Client: How does a nanobody grip a surface where leucines and a proline lie among charged lysines and glutamates? My target is a MarR-family DNA-binding transcriptional regulator from Burkholderiaceae.

Target: MSTKPTADNINDDLVGQVDQSELLDLLGYNVRRAYLVIQAHFDMQMEKLEVRQADFAVLSTLRRNPGINQKSLAEALAIAPPNLATLLDRLESAGLLARQRSTGDKRIQLVSLTPQGTKLHTQAVKAARKADEAAVHRLSSDERDQLRLLLSKIFQD

Starting nanobody: EVQLLESGGGEVQPGGSLRLSCAASGFTLDDDIMSWYRQAPGKQREWVSTIDEDGDIAYAESVKGRFTISRDNAKNTLYLQMSSLRAEDTAVYYCARTDEDSDIISISGVPTVWGQGTLVTVKP

Predicted structure:
């Protein structure tokens, strides 16, 4: 039986059988693939809110740490200071946070949510929890806890 | 129907002062989060100040110490007292409401109601 492939047939056959075993043996590639799934669910749930992951991380950290200084915020979120400054400018212009110079050292800027920023954060938490549950629904509660622990061993001191 | 009507804009010299007013109708002003925003020509709208239903106040860094938000609940009117005005304060100023009971808030939809704006021009 002759199965002379054409260029279209060869490419169609290979799509389902692409060997990615070398990549999938690497933890870094697996983390990237898992992150892409998590990010897609997050973006889907946040679409109406227009909240990106970095926006949510800032809003969440400010909700729990009102008056945190900008340096500590950048360090806690692992965001380069220029990128954080740009993000904070955008959120302040939207009225979601306010900055205030420290009374003790005016070179230090303190950051807190506005009342409307707190209201947006409340809605964003609901969306984030729904997105997270959908993204990791195949994991048990114990597996989710272990995954958080293992991932934190990679990035925390 | 909920409406916000700004007034008090005009031309002023640098270092001058203006007071903006925002008459609210269709709701009680102190039940909600009230804000001022501004939009300079060719720029995006930016937040200026907020007063919430409990009277807690916040200001954007660029206006802190120069602008004062207040309200008069008997007149159902929001104010923005502007002093030490600079050229960069030239903008259309908007009164804005964030409804406490509103369920859907997006970054671009925070506030839920806008006035039509009043122009403030600080001459160079």

Consultant: It must cover nonpolar patches while leaving polar groups access to partners or water. Every structure and binding effect here is computed rather than measured. Numbering is sequential along each chain, with no antibody scheme.

Client: What do D52Y in CDR2 and V110T in CDR3 do?

Consultant: They are predicted to impair binding greatly. The binder's Asp52 originally rests against the target's Pro115, and its Val110 against target Leu96 and Gln116. Tyrosine may crowd the proline, while threonine brings a hydroxyl to a leucine contact, but no reliable pose emerges to check either idea.

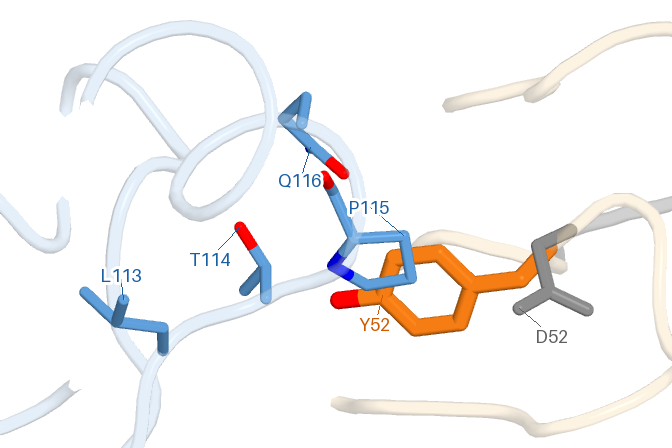
D52Y is overlaid on the earlier pose near target Pro115 and Gln116, with the old side chain gray, the new orange and target residues blue. Dashes in these pictures mark polar contacts in a single prediction; the text goes by what most predictions agree on, which may be fewer bonds.

Client: And D103L with S108K, both in CDR3?

Consultant: This pair is predicted to impair binding severely. Binder Asp103 only grazes target Gln123, but binder Ser108 hydrogen-bonds to target Glu50. Although lysine complements glutamate's charge, it may be too long to replace serine there. The new contacts are uncertain.

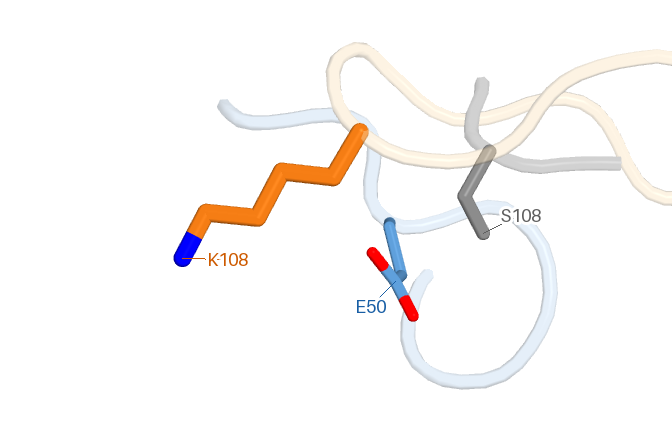
S108K is shown beside target Glu50.

Client: What about D52E with I105H?

Consultant: Together they are predicted to impair binding greatly, leaving no dependable pose. Glutamate lengthens the side chain beside target Pro115, and the more polar histidine replaces an isoleucine lying against target Lys119 and Leu120. Either could disturb the fit.

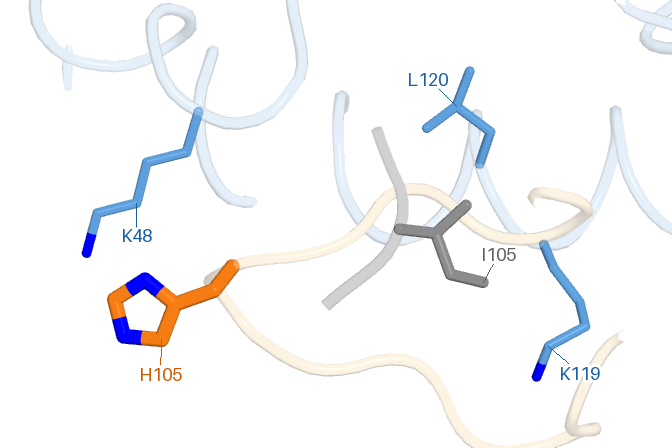
I105H is overlaid on the earlier pose near target Lys48, Lys119 and Leu120.

Client: How does a design with I33L, T50V, D99S and I107A fare?

Consultant: Those edits are predicted to impair binding sharply. In the running best, binder Ile33 and Thr50 cover target Pro115 and Gln116, binder Asp99 skims target Lys119, and binder Ile107 nestles against target Glu50, Val51 and Leu96. Valine lacks threonine's hydroxyl for bonding to Gln116, and alanine offers less nonpolar surface. Both are plausible costs, though the new arrangement is unresolved.

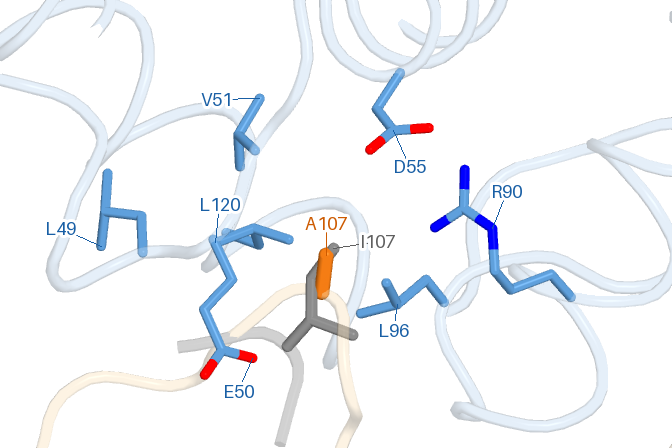
I107A is shown among target Leu49, Val51, Leu96 and Leu120.

Client: Suppose CDR3 takes T98L, S106L, I107W and S108K?

Consultant: That set is predicted to impair binding greatly. Binder Thr98 normally meets target Lys119, while binder residues 106 to 108 follow target Leu49 and Glu50, with a backbone-to-backbone hydrogen bond from Ile107 to Leu49. Bulkier side chains could prevent that close approach, but the design cannot be placed reliably.

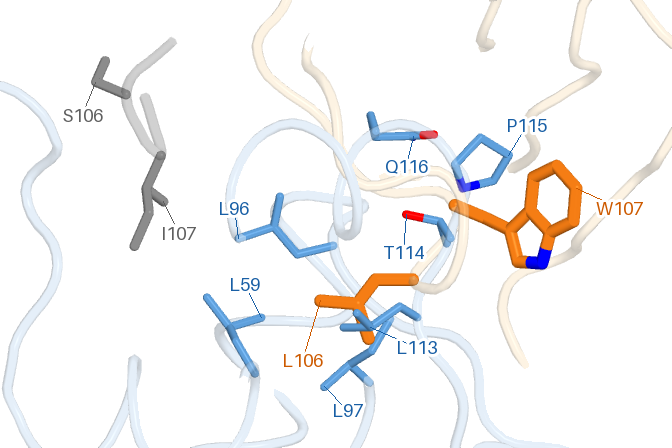
I107W and S106L are overlaid on the earlier pose, with target Leu96, Pro115 and Gln116 drawn.

Client: What happens with S102T and D103Y?

Consultant: They are predicted to impair binding severely, with no trustworthy pose. The original CDR3 residues merely brush target Lys119 and Gln123, so the contacts do not explain the loss.

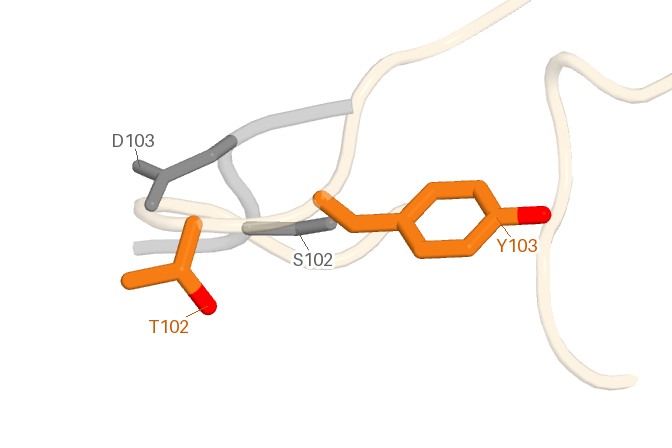
D103Y and S102T are shown with no target residue close enough to draw.

Client: And D56T in CDR2 with S102G?

Consultant: This pair is predicted to improve binding, and the design becomes the running best. Binder position 56 has no lasting contact before or after, and Gly102 brushes target Lys119 as serine does. Elsewhere, binder Ile105 gains a backbone hydrogen bond to target Gln123, while binder Glu100 loses its salt bridge to Lys119. Glycine's flexibility may let CDR3 settle differently, but neither edit is tested alone.

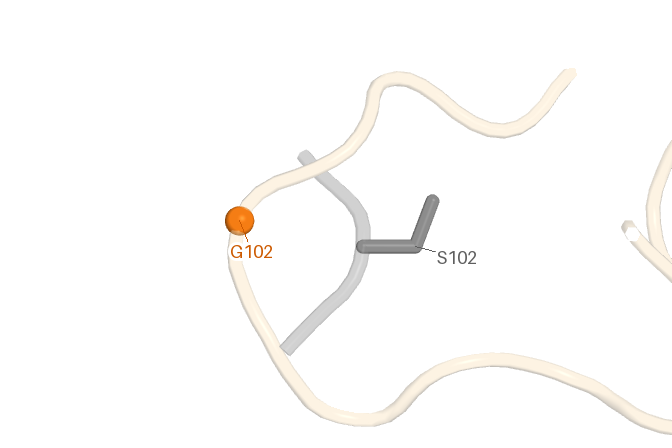
S102G is shown with no target residue within drawing range.

Client: From there, what do T50S and S106G do?

Consultant: They are predicted to impair binding greatly. Binder Ser50 only grazes target Gln116, losing threonine's hydrogen bond to it and the contact with target Pro115. Binder Gly106 trades packing against target Leu49 and Glu50 for a backbone bond with target Lys48. The binder's Tyr37 and Thr98 pick up bonds to Gln116, but its Ile105 leaves target Lys119 and Leu120. The smaller side chains seem to sacrifice packing that new hydrogen bonds cannot repay.

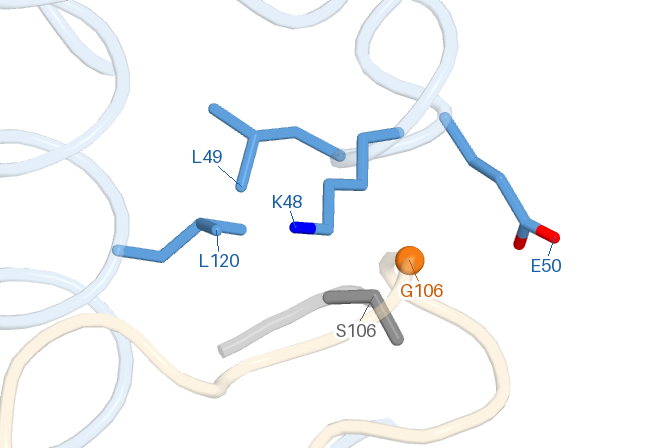
S106G is shown near target Lys48, Leu49 and Glu50.

Client: How about E53S, D99E, D103E and V110L?

Consultant: These are predicted to improve binding, and all carry forward. Binder Glu103 gains a backbone hydrogen bond to target Gln123. Binder Glu99 loses one to target Lys119, which now bonds with binder Gly102. Binder Leu110 keeps the nonpolar contact with target Leu96 but gives up target Gln116. In CDR2, position 53 still has no steady contact, while Thr56 now meets target Pro115. The gains apparently outweigh the losses, though no single edit can take the credit.

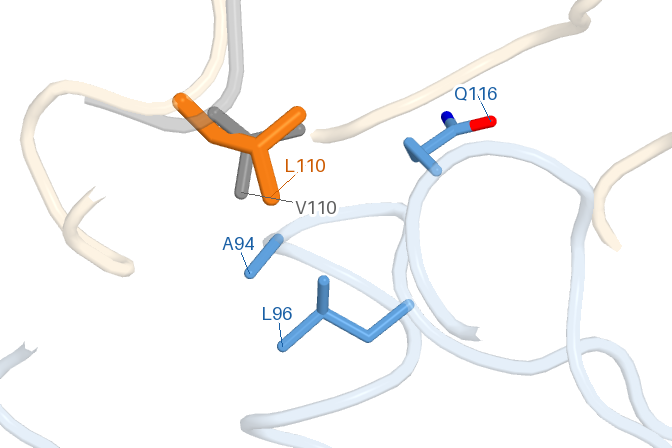
V110L is shown beside target Ala94, Leu96 and Gln116.

Client: What if T50R and S106D add charges?

Consultant: They are predicted to impair binding sharply, and no convincing pose remains. Arginine may be too large for threonine's place against target Pro115 and Gln116. Aspartate would put a negative charge beside target Glu50, inviting repulsion.

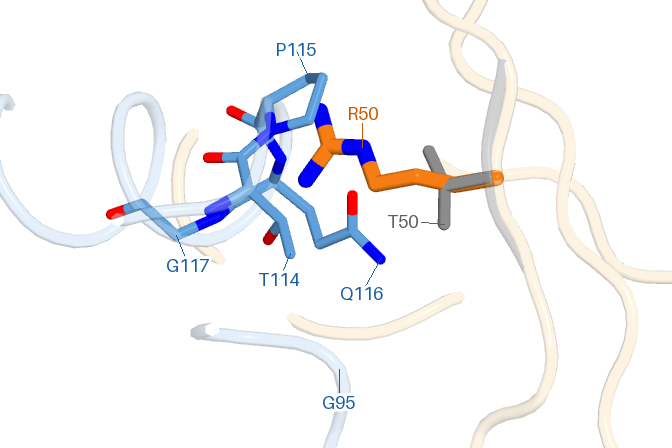
T50R is overlaid on the earlier pose near target Thr114, Pro115 and Gln116.

Client: And G102D, I104Y, S106T and I107R?

Consultant: The combination is predicted to impair binding greatly. Binder Asp102 forms a salt bridge with target Lys119, but binder Tyr104 only skims target Gln123, losing isoleucine's backbone bond, and binder Thr106 shifts to target Lys48. Binder Arg107 bonds to Gln123, abandoning the backbone pairing with target Leu49 and the packing against target Val51, Leu96 and Leu120. Binder Ser108 also releases target Glu50. A charge probably suits that nonpolar patch poorly, though the other edits may help displace the loop.

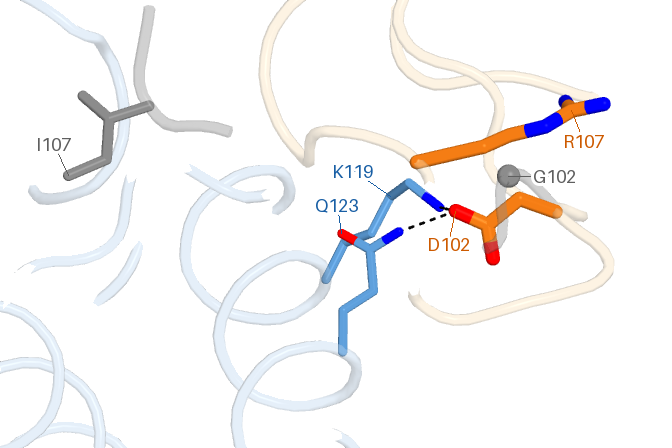
I107R and G102D are shown near target Lys119 and Gln123, with the old binder laid onto the new pose.

Client: What comes of T56N, E100T, D101E and S106I?

Consultant: They are predicted to impair binding severely. In the running best, binder Thr56 touches target Pro115, binder Glu100 makes a backbone bond to target Lys119, and binder Asp101 grazes that lysine. Branched isoleucine may not fit serine's spot against target Leu49 and Glu50, but without a credible pose the cause stays open.

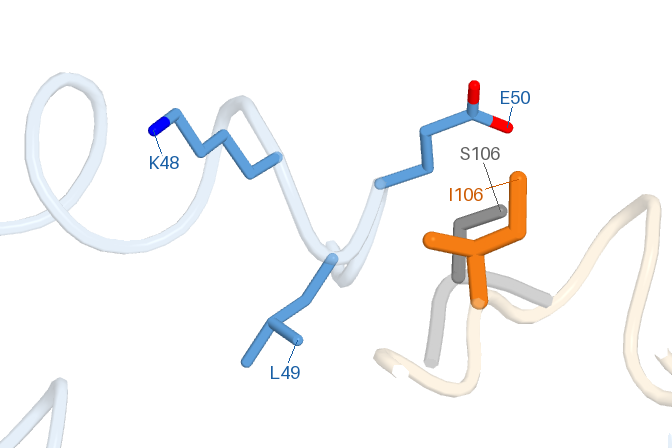
S106I is shown beside target Lys48, Leu49 and Glu50.

Client: What about the aromatic pair T98W and S106Y?

Consultant: It is predicted to impair binding greatly. Binder Thr98 lightly touches target Lys119, and binder Ser106 lies against target Leu49 and Glu50. Large rings may lack room at either place, although where they end up is uncertain.

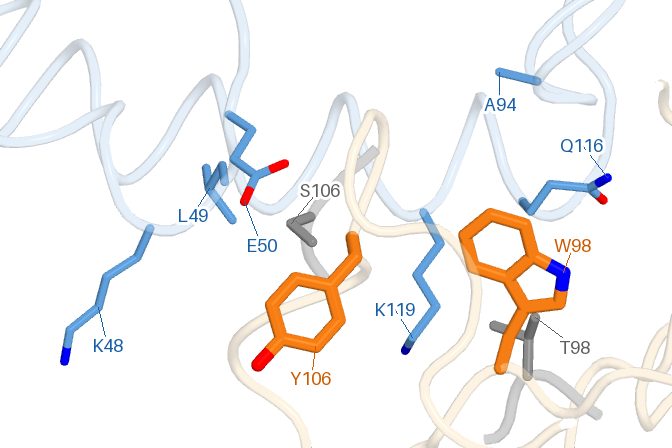
S106Y and T98W are shown with target Leu49, Glu50, Gln116 and Lys119.

Client: And I104W, I105H and S106L?

Consultant: These are predicted to impair binding sharply. The binder's two isoleucines lean on target Lys48 and Lys119, whose hydrocarbon stems can suit aliphatic partners. Rings may fit less well, and leucine may crowd target Leu49 and Glu50. No reliable pose separates these possibilities.

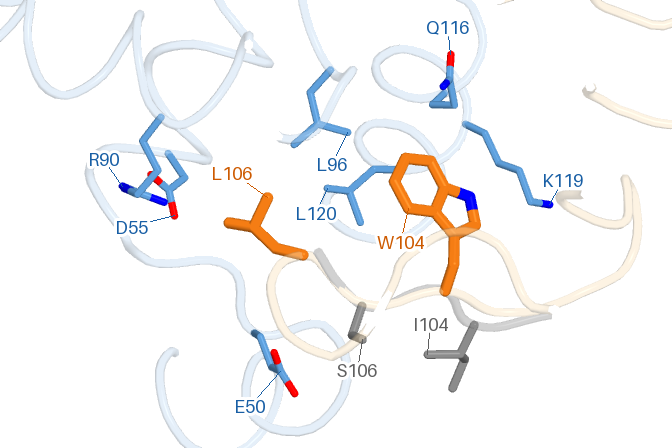
S106L and I104W are shown with target Glu50, Leu96, Lys119 and Leu120.

Client: What do D30G in CDR1 and G109E and P111G in CDR3 do?

Consultant: They are predicted to improve binding and are kept. None of these positions steadily contacts the target before or after, but binder Leu110 gains contact with target Gly95. Changing its neighbors may reshape the loop, although the contacts explain little here.

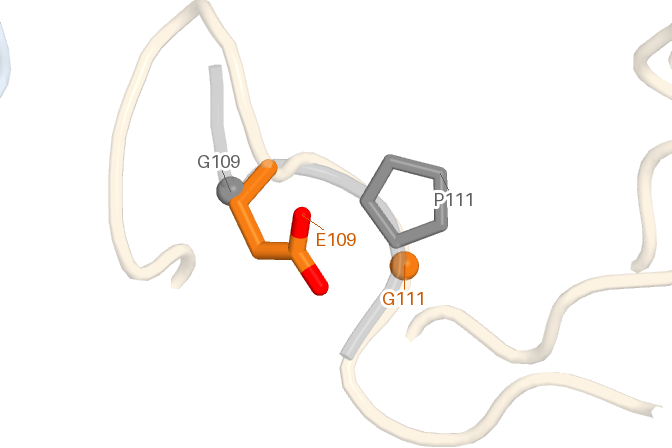
G109E and P111G are shown with no target residue near enough to draw.

Client: Which design is best overall?

Consultant: The one combining D30G, E53S, D56T, D99E, S102G, D103E, G109E, V110L and P111G, a set predicted to improve binding greatly over the start.

Its sequence: EVQLLESGGGEVQPGGSLRLSCAASGFTLGDDIMSWYRQAPGKQREWVSTIDSDGTIAYAESVKGRFTISRDNAKNTLYLQMSSLRAEDTAVYYCARTEEDGEIISISELGTVWGQGTLVTVKP

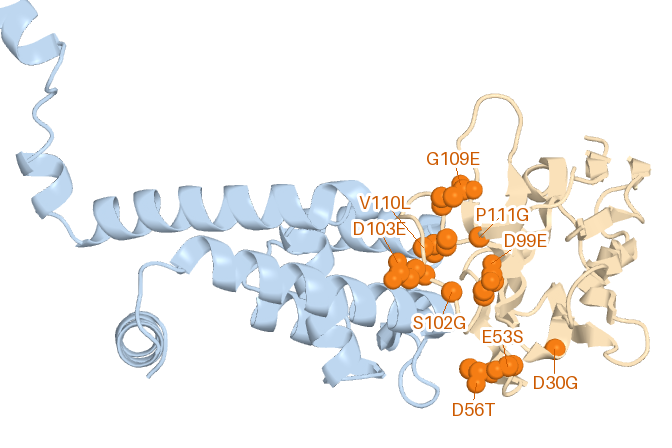
The whole final complex shows the target pale blue and the binder pale orange, with side chains that differ from the start as orange spheres.

Client: So what does this target want from a binder?

Consultant: The predictions favor aliphatic side chains at binder positions 107 and 110 over target Leu96, with Ile107 pairing its backbone with target Leu49. Small hydroxyl-bearing residues suit the polar partners: binder Ser106 and Ser108 bond to target Glu50, and binder Thr50 bonds to target Gln116 while joining binder Ile33, Asp52 and Thr56 around target Pro115. CDR3 adds backbone bonds to target Lys119 and Gln123. The framework's Tyr37 and Trp47, never edited, hold the target's stretch from Glu92 to Gly95.

The predictions disfavor designs that replace binder Thr50, Ser106 or Ile107, whether with smaller, bulkier or charged residues, though those edits always come with others. Above all, they favor preserving close packing and backbone hydrogen bonds over adding bulk or salt bridges.